# Reshaping a minibinder against a Thiocapsa hydrolase

The surface this binder covers on 1,4-dihydroxy-2-naphthoyl-CoA hydrolase from Thiocapsa includes an exposed strand edge, a helix bearing aromatic and charged side chains, and flanking loops. The 86-residue minibinder lays its first helix across this surface and pairs its fourth strand with the edge. All structures and binding effects described here are computed predictions, not measurements.

Target sequence: MDPNRFAYTFSVRLHDTDAAGRLFFGHLFRHAHDAYEAFMAQAGLPLERLIREGELLLPLVHAEADYHRPLCQGDRVQISLAIEEIRTRSFAVGYRFETQDGTLAATAKTVHLQINRDGSPASCLSDGILDAIHPYTQNRPQ

Starting binder, the initial running best: MTEEDYLEGVEIFIELHDRDAPEYALSELGYELEEIPDEEEGTTTVILDVLVEDTQGDESIIRLRMIIADSDPDYPERASFTLTPL

This is the structural model for those sequences.
Amino acid sequence: MDPNRFAYTFSVRLHDTDAAGRLFFGHLFRHAHDAYEAFMAQAGLPLERLIREGELLLPLVHAEADYHRPLCQGDRVQISLAIEEIRTRSFAVGYRFETQDGTLAATAKTVHLQINRDGSPASCLSDGILDAIHPYTQNRPQ
Amino acid sequence: MTEEDYLEGVEIFIELHDRDAPEYALSELGYELEEIPDEEEGTTTVILDVLVEDTQGDESIIRLRMIIADSDPDYPERASFTLTPL
Repeated sequence: MDPNRFAYTFSVRLHDTDAAGRLFFGHLFRHAHDAYEAFMAQAGLPLERLIREGELLLPLVHAEADYHRPLCQGDRVQISLAIEEIRTRSFAVGYRFETQDGTLAATAKTVHLQINRDGSPASCLSDGILDAIHPYTQNRPQ
Repeated sequence: MTEEDYLEGVEIFIELHDRDAPEYALSELGYELEEIPDEEEGTTTVILDVLVEDTQGDESIIRLRMIIADSDPDYPERASFTLTPL
């Protein structure tokens, strides 16, 4: 595996779909979040450990998606994940959803804010967070 | 998009927020849902204020704003969600 790349794979299942058999638009964000959880675990900061034992939280405060074509029951989808932006107290994660034939079906972005466990604002992203995410920063993809 | 579709999308986004920050888990969706269509932009903005209770019992209100752009009434071209403390 290329240490500066992360990919995650899922299949669209019937319970994920609307009556027309298309992945429900909101469930795209569930699959993006599954990829994000796997990524953080691989980067050395599994989210369940961070939440249970850490002094900080990383709430999702923004998400967006562009839907280029519907994903349908039975599709196998690869999510390519990259860190799109690092700000003082937050970072943005980008996701590209590709079907097996290489067609880009959707893109997403999530923004995660670092706060202290007591809910107060962080002064900046912790060094642990920066060390985990910085290697996956990319300047290119849309 | 139906109101049920919007609400399900909102609930998914909130669930994901709660997974990442269970200390801020939503206690209830008790506020009126407001829909604001914009035919010129081809979007609908959905706004609701949600009550959040932290582990110490302190309550606060967070505004959730969802923006859906669609050219197909059953499937969006774009969706976004933002939380803003009030």

Mutations always refer to the binder.

## 1. Y24D

What happens when a loop tyrosine becomes aspartate? Y24D ranks far lower than the running best. The tyrosine rests against target L57, I115 and G119 and hydrogen-bonds to the G119 backbone. Aspartate keeps no lasting contact, and the binder shifts. A short, charged group probably suits this nonpolar patch poorly.

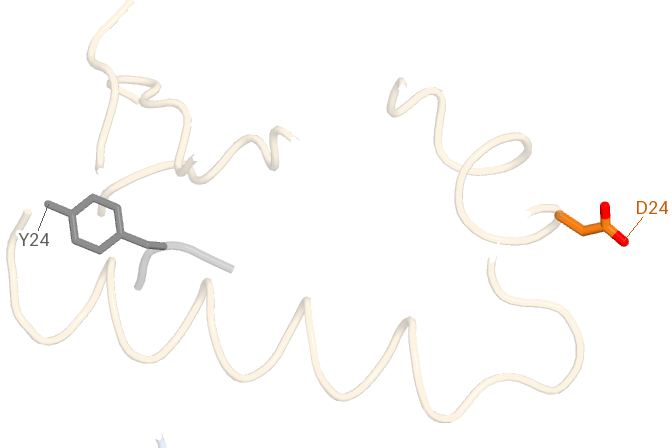
Y24D with the old binder laid onto the new pose, the old side chain gray and the new orange; target residues, blue in close-ups, are too distant to draw. The close-ups each come from a single predicted structure, whose polar contacts are dashed; the text counts only contacts that most of the models share.

## 2. D72L/Y75L

How do two leucines fare in the loop before strand 4? D72L/Y75L ranks far lower. Binder D72 originally forms a salt bridge with target R22, while Y75 lies against target R22, Y67 and P70. The variant cannot be placed reliably; losing the charge, the ring or both may be responsible.

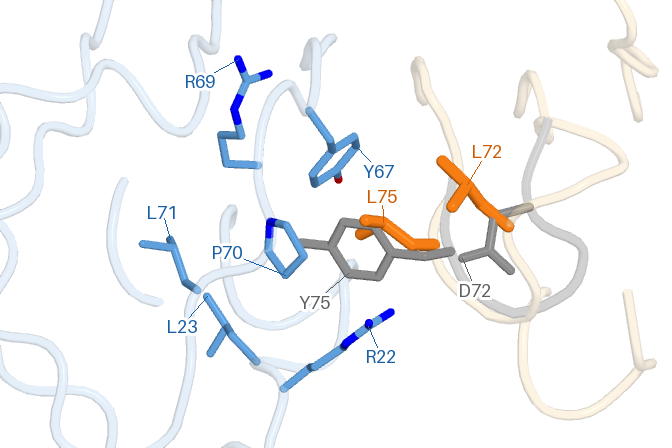
D72L/Y75L beside target R22, Y67 and P70.

## 3. D5N

What does removing a charge from helix 1 do? With D5N, the design ranks far lower. The aspartate touches target F24, whereas asparagine finds no steady partner, and binder E8 and I12 also leave that ring as the pose shifts. No salt bridge is lost at this position, so the contacts leave its sensitivity unexplained.

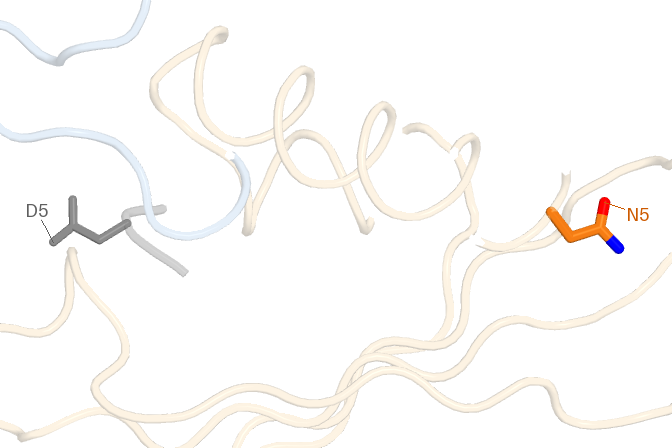
D5N, with the old binder laid onto the new pose and no target residue in range.

## 4. G9Y/R78Q

Suppose helix 1 gains a ring while strand 4 loses a charge? G9Y/R78Q ranks far lower and has no dependable pose. Binder G9 only grazes target F24 and F25, and R78 forms a salt bridge with target D66. Crowding and a lost charge pair are both plausible causes.

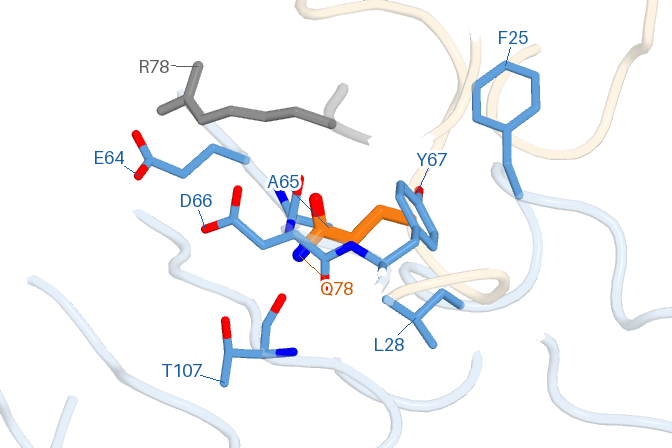
R78Q laid onto the earlier pose, near target E64, D66 and Y67.

## 5. P22W/A79R

Is there room for larger residues in a loop and in strand 4? P22W/A79R ranks far lower. Binder P22 meets target I51, while A79 tucks against target F25 and Y67 and pairs with the A65 backbone. Arginine may fit badly among those rings, but the pose is uncertain and tryptophan could also contribute.

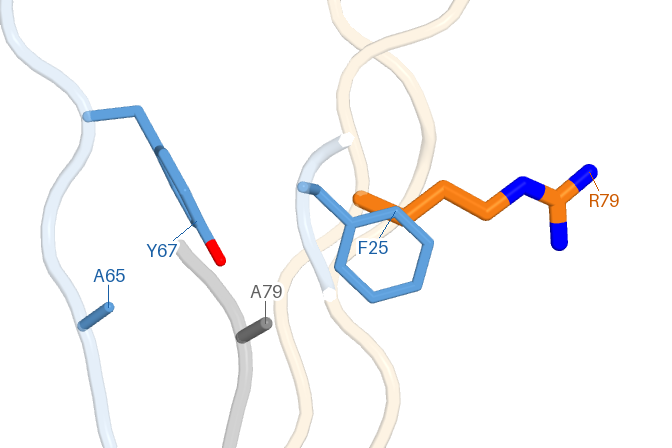
A79R laid onto the earlier pose, with target F25, A65 and Y67.

## 6. Y24N/Y75E

Can polar side chains stand in for two loop tyrosines? The Y24N/Y75E variant ranks far lower, with no reliable placement. It gives up one ring against target L57 and I115 and another against target R22, Y67 and P70, probably weakening packing at both sites.

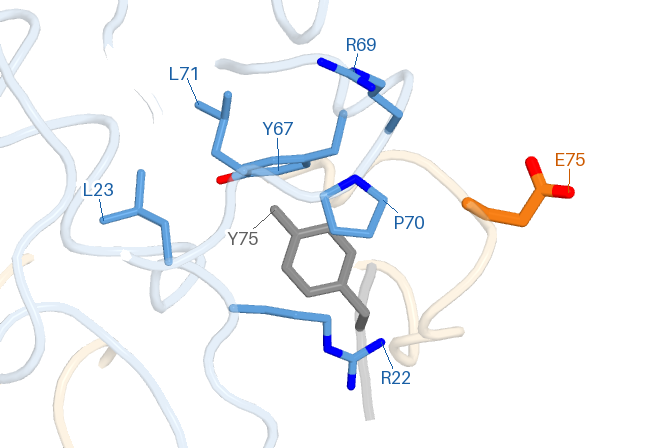
Y75E laid onto the earlier pose, near target R22, Y67 and P70.

## 7. Y24R

What about a long, positive side chain at binder position 24? Y24R ranks far lower, and its pose is unresolved. Arginine has reach, but its flexible, charged side chain seems a poor substitute for a ring against target L57 and I115.

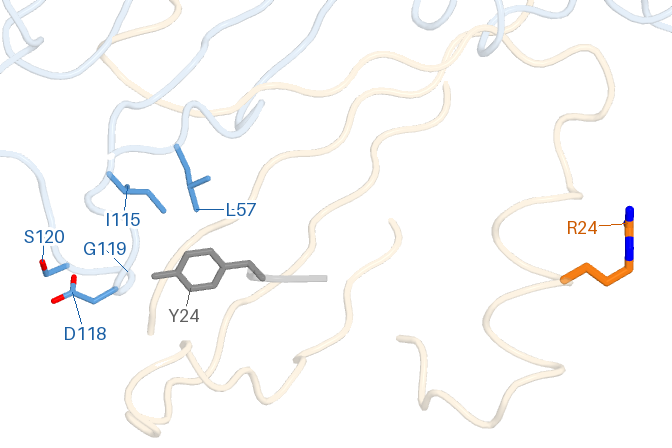
Y24R laid onto the earlier pose, beside target L57, I115 and G119.

## 8. D5V

Does helix 1 prefer a nonpolar residue at position 5? D5V ranks far lower. Valine might seem a natural partner for target F24, yet it loses the aspartate's contact and the binder adopts a different pose. As asparagine also fares poorly, the carboxylate itself may matter.

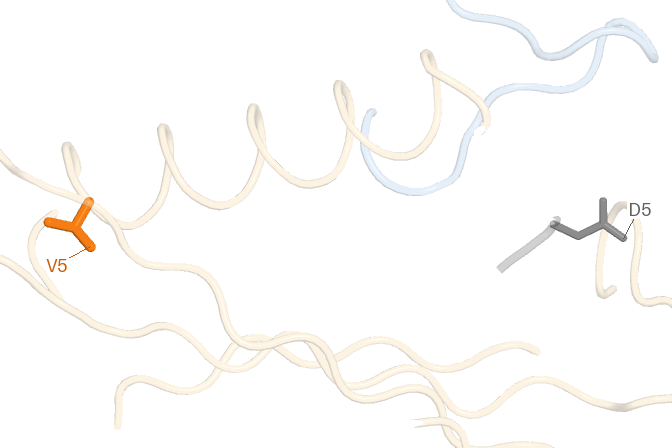
D5V, with the old binder laid onto the new pose and no target residue nearby.

## 9. Y75E/F81H

What follows when aromatic positions in a loop and strand 4 turn more polar? Y75E/F81H ranks far lower and cannot be positioned with confidence. The mutations replace rings that lean on target R22, Y67 and P70 and on target F29, respectively. Both trials with Y75E fare badly, though neither isolates it.

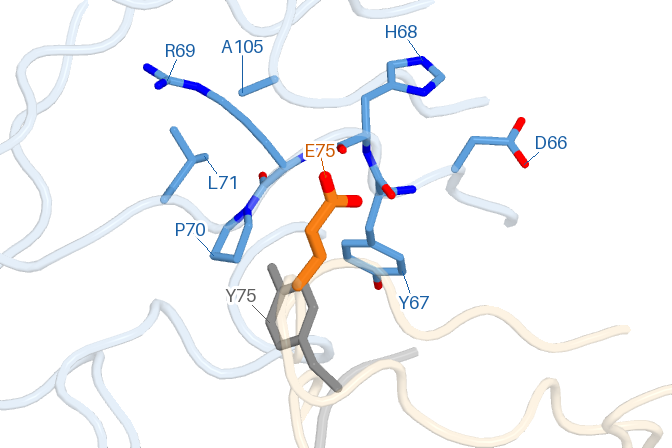
Y75E laid onto the earlier pose, with target Y67, R69 and P70.

## 10. Y24N

How does the loop mutation Y24N behave alone? It ranks far lower. Asparagine loses the tyrosine's contacts with target L57, I115 and G119, and in the shifted pose binder D5 and E8 leave target F24. Since asparagine is neutral, unwanted charge cannot be the whole explanation at this position.

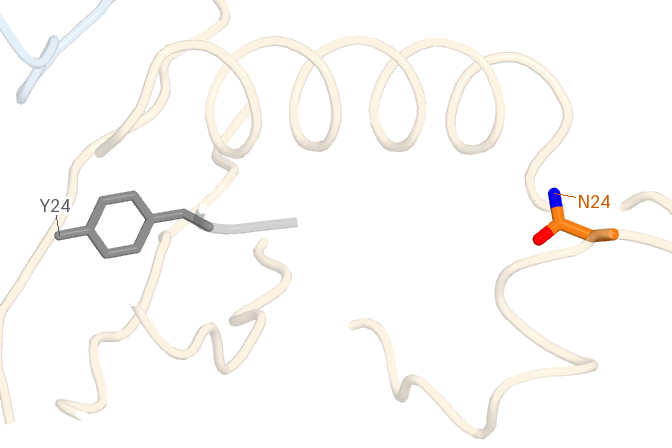
Y24N, with the old binder laid onto the new pose and no target residue close enough to draw.

## 11. D5N/E23Q

And if acids in helix 1 and the following loop both become amides? D5N/E23Q ranks lower. Binder position 5 leaves target F24, position 23 loses its salt bridge with target R117, and the pose moves. The drop is smaller than with D5N alone, for reasons the contacts do not settle.

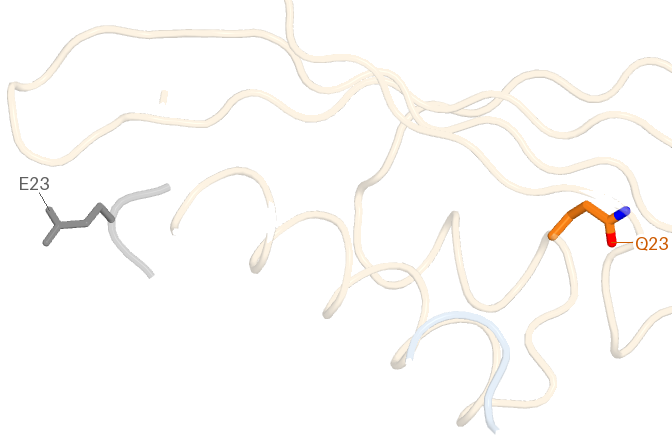
E23Q, with the old binder laid onto the new pose and no target residue in range.

## 12. Y24F

What does the hydroxyl of loop residue Y24 contribute? Y24F, which removes it, ranks higher and becomes the running best. The hydrogen bond to target G119 disappears, but the ring still meets target L57, I115 and G119 and now touches R117 and D118. Set beside aspartate, asparagine and arginine, this suggests that ring packing is what counts here.

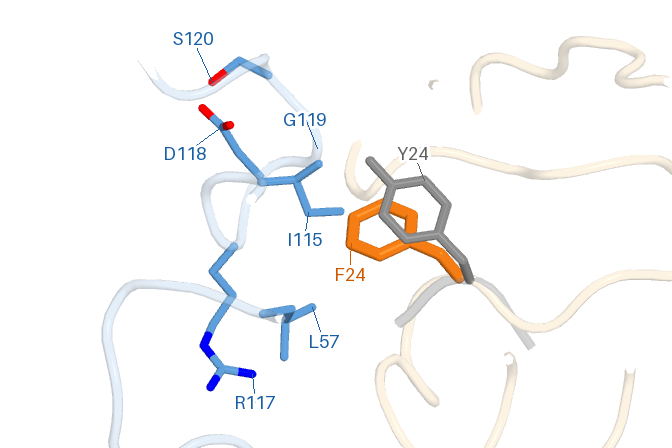
Y24F among target L57, I115, R117, D118 and G119.

## 13. M66L/F81L

How do leucines in strands 3 and 4 affect this design? M66L/F81L ranks higher, and both mutations are carried forward with Y24F. Binder L66 reaches target F25, whereas methionine has no stable target contact. Binder L81 preserves the packing against target F29 and the backbone bonds to H62 and A63. Binder L16 and D20 also gain contacts with target L60. A closer nonpolar fit is plausible, but neither mutation can be credited alone.

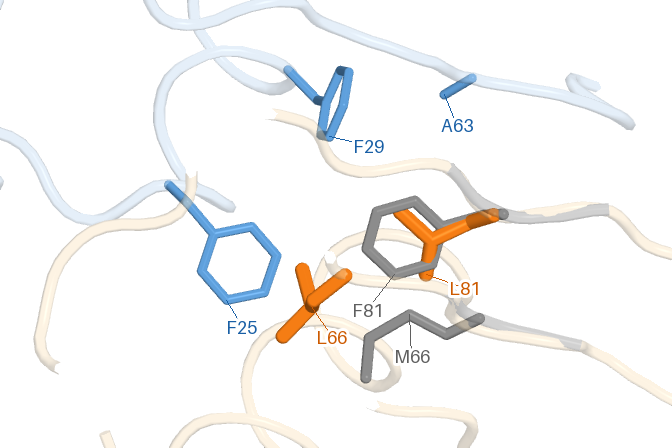
M66L/F81L with target F25, F29 and A63.

## 14. T82I

Can one branched residue replace another in strand 4? T82I ranks far lower than the new running best. Threonine hydrogen-bonds to target H62, while isoleucine merely rests against it. The binder shifts, losing contacts with target F24 and F25, so that bond may help hold it in register.

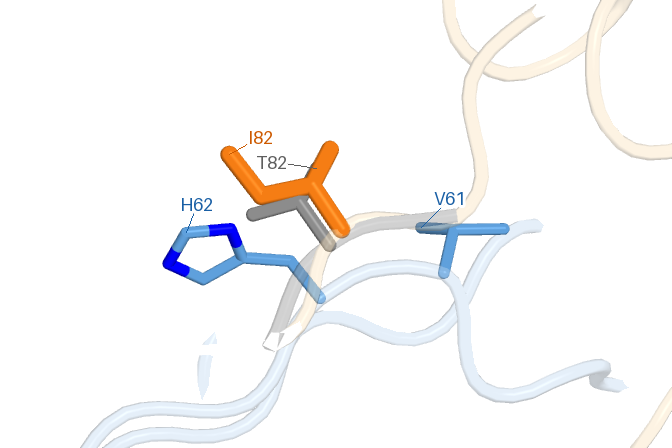
T82I beside target V61 and H62.

## 15. G9A/D20T

What comes of two modest changes in helix 1? G9A/D20T ranks lower. Alanine settles against target F24 and F25. Threonine trades the aspartate's hydrogen bonds to target H33 and L60 for bonds to the L58 backbone and contact with I51. Meanwhile, binder L64 and L66 lose target F25, so the new contacts may displace more useful ones.

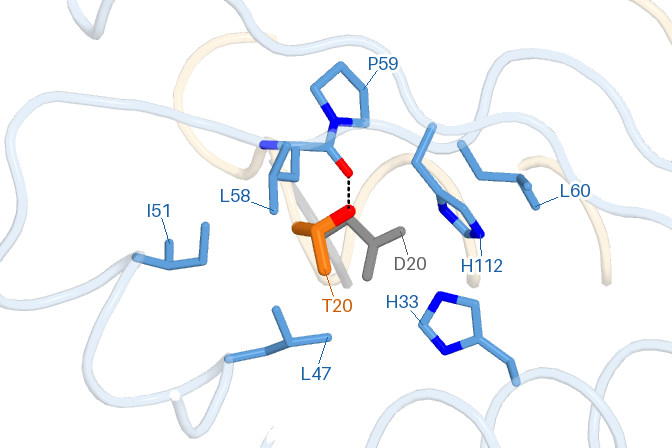
D20T among target H33, I51, L58 and L60.

## 16. D20T/E77Q

What if D20T is paired with a strand 4 mutation instead? D20T/E77Q ranks about level with the running best, which stays in place. Threonine makes the same trade, and glutamine keeps the glutamate's backbone bond to target Y67. This points toward G9A as the previous trial's liability, although neither is tested alone.

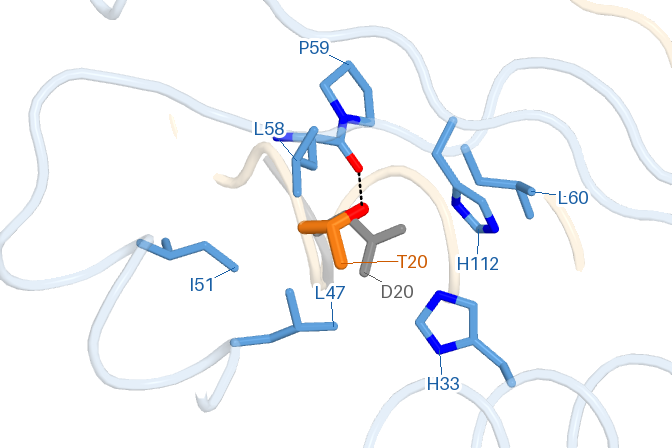
D20T with target H33, I51, L58 and P59.

## 17. R78Y

Does a ring suit position 78 in strand 4? The design ranks far lower with R78Y. In the running best, arginine forms salt bridges with target E64 and D66; tyrosine only touches E64. Binder D72 also loses its bridge to target R22. This acidic stretch of the target appears to favor a positive partner.

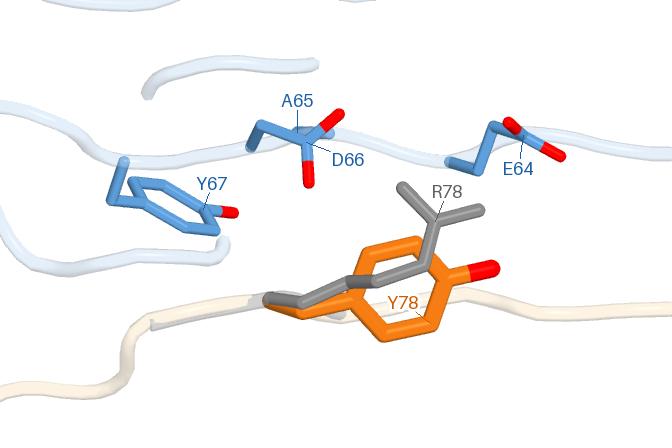
R78Y beside target E64, A65, D66 and Y67.

## What this target wants from a binder

The best design overall carries Y24F/M66L/F81L. It ranks far higher than the start and has a confidently predicted interface.

Final sequence: MTEEDYLEGVEIFIELHDRDAPEFALSELGYELEEIPDEEEGTTTVILDVLVEDTQGDESIIRLRLIIADSDPDYPERASLTLTPL

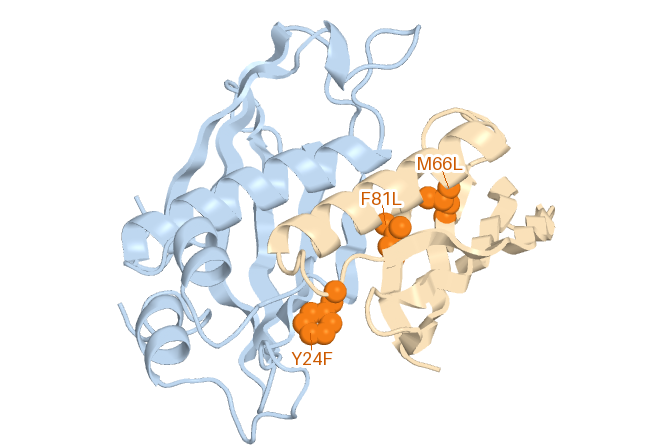
The whole final complex, target pale blue and binder pale orange, with the Y24F/M66L/F81L side chains as orange spheres.

The predictions favor a binder strand whose positions 77, 79, 81 and 83 pair with the target backbone from Y67 to V61. Alongside, they favor positive R78 facing target E64 and D66, and hydrogen-bonding T82 facing target H62.

For nonpolar packing, they favor phenylalanine at binder position 24 against target L57 and I115, and leucines at 66 and 81, tested together, against target F25 and F29. Binder I12, F13 and L16 add packing from the helix, though no trial varies them. Binder D5 is best retained, and combined mutations more tentatively support keeping G9 and A79 small, D72 acidic and Y75 aromatic.

The predictions disfavor charged or small polar residues at binder position 24, and trading the polar partnerships at 78 and 82 for packing alone.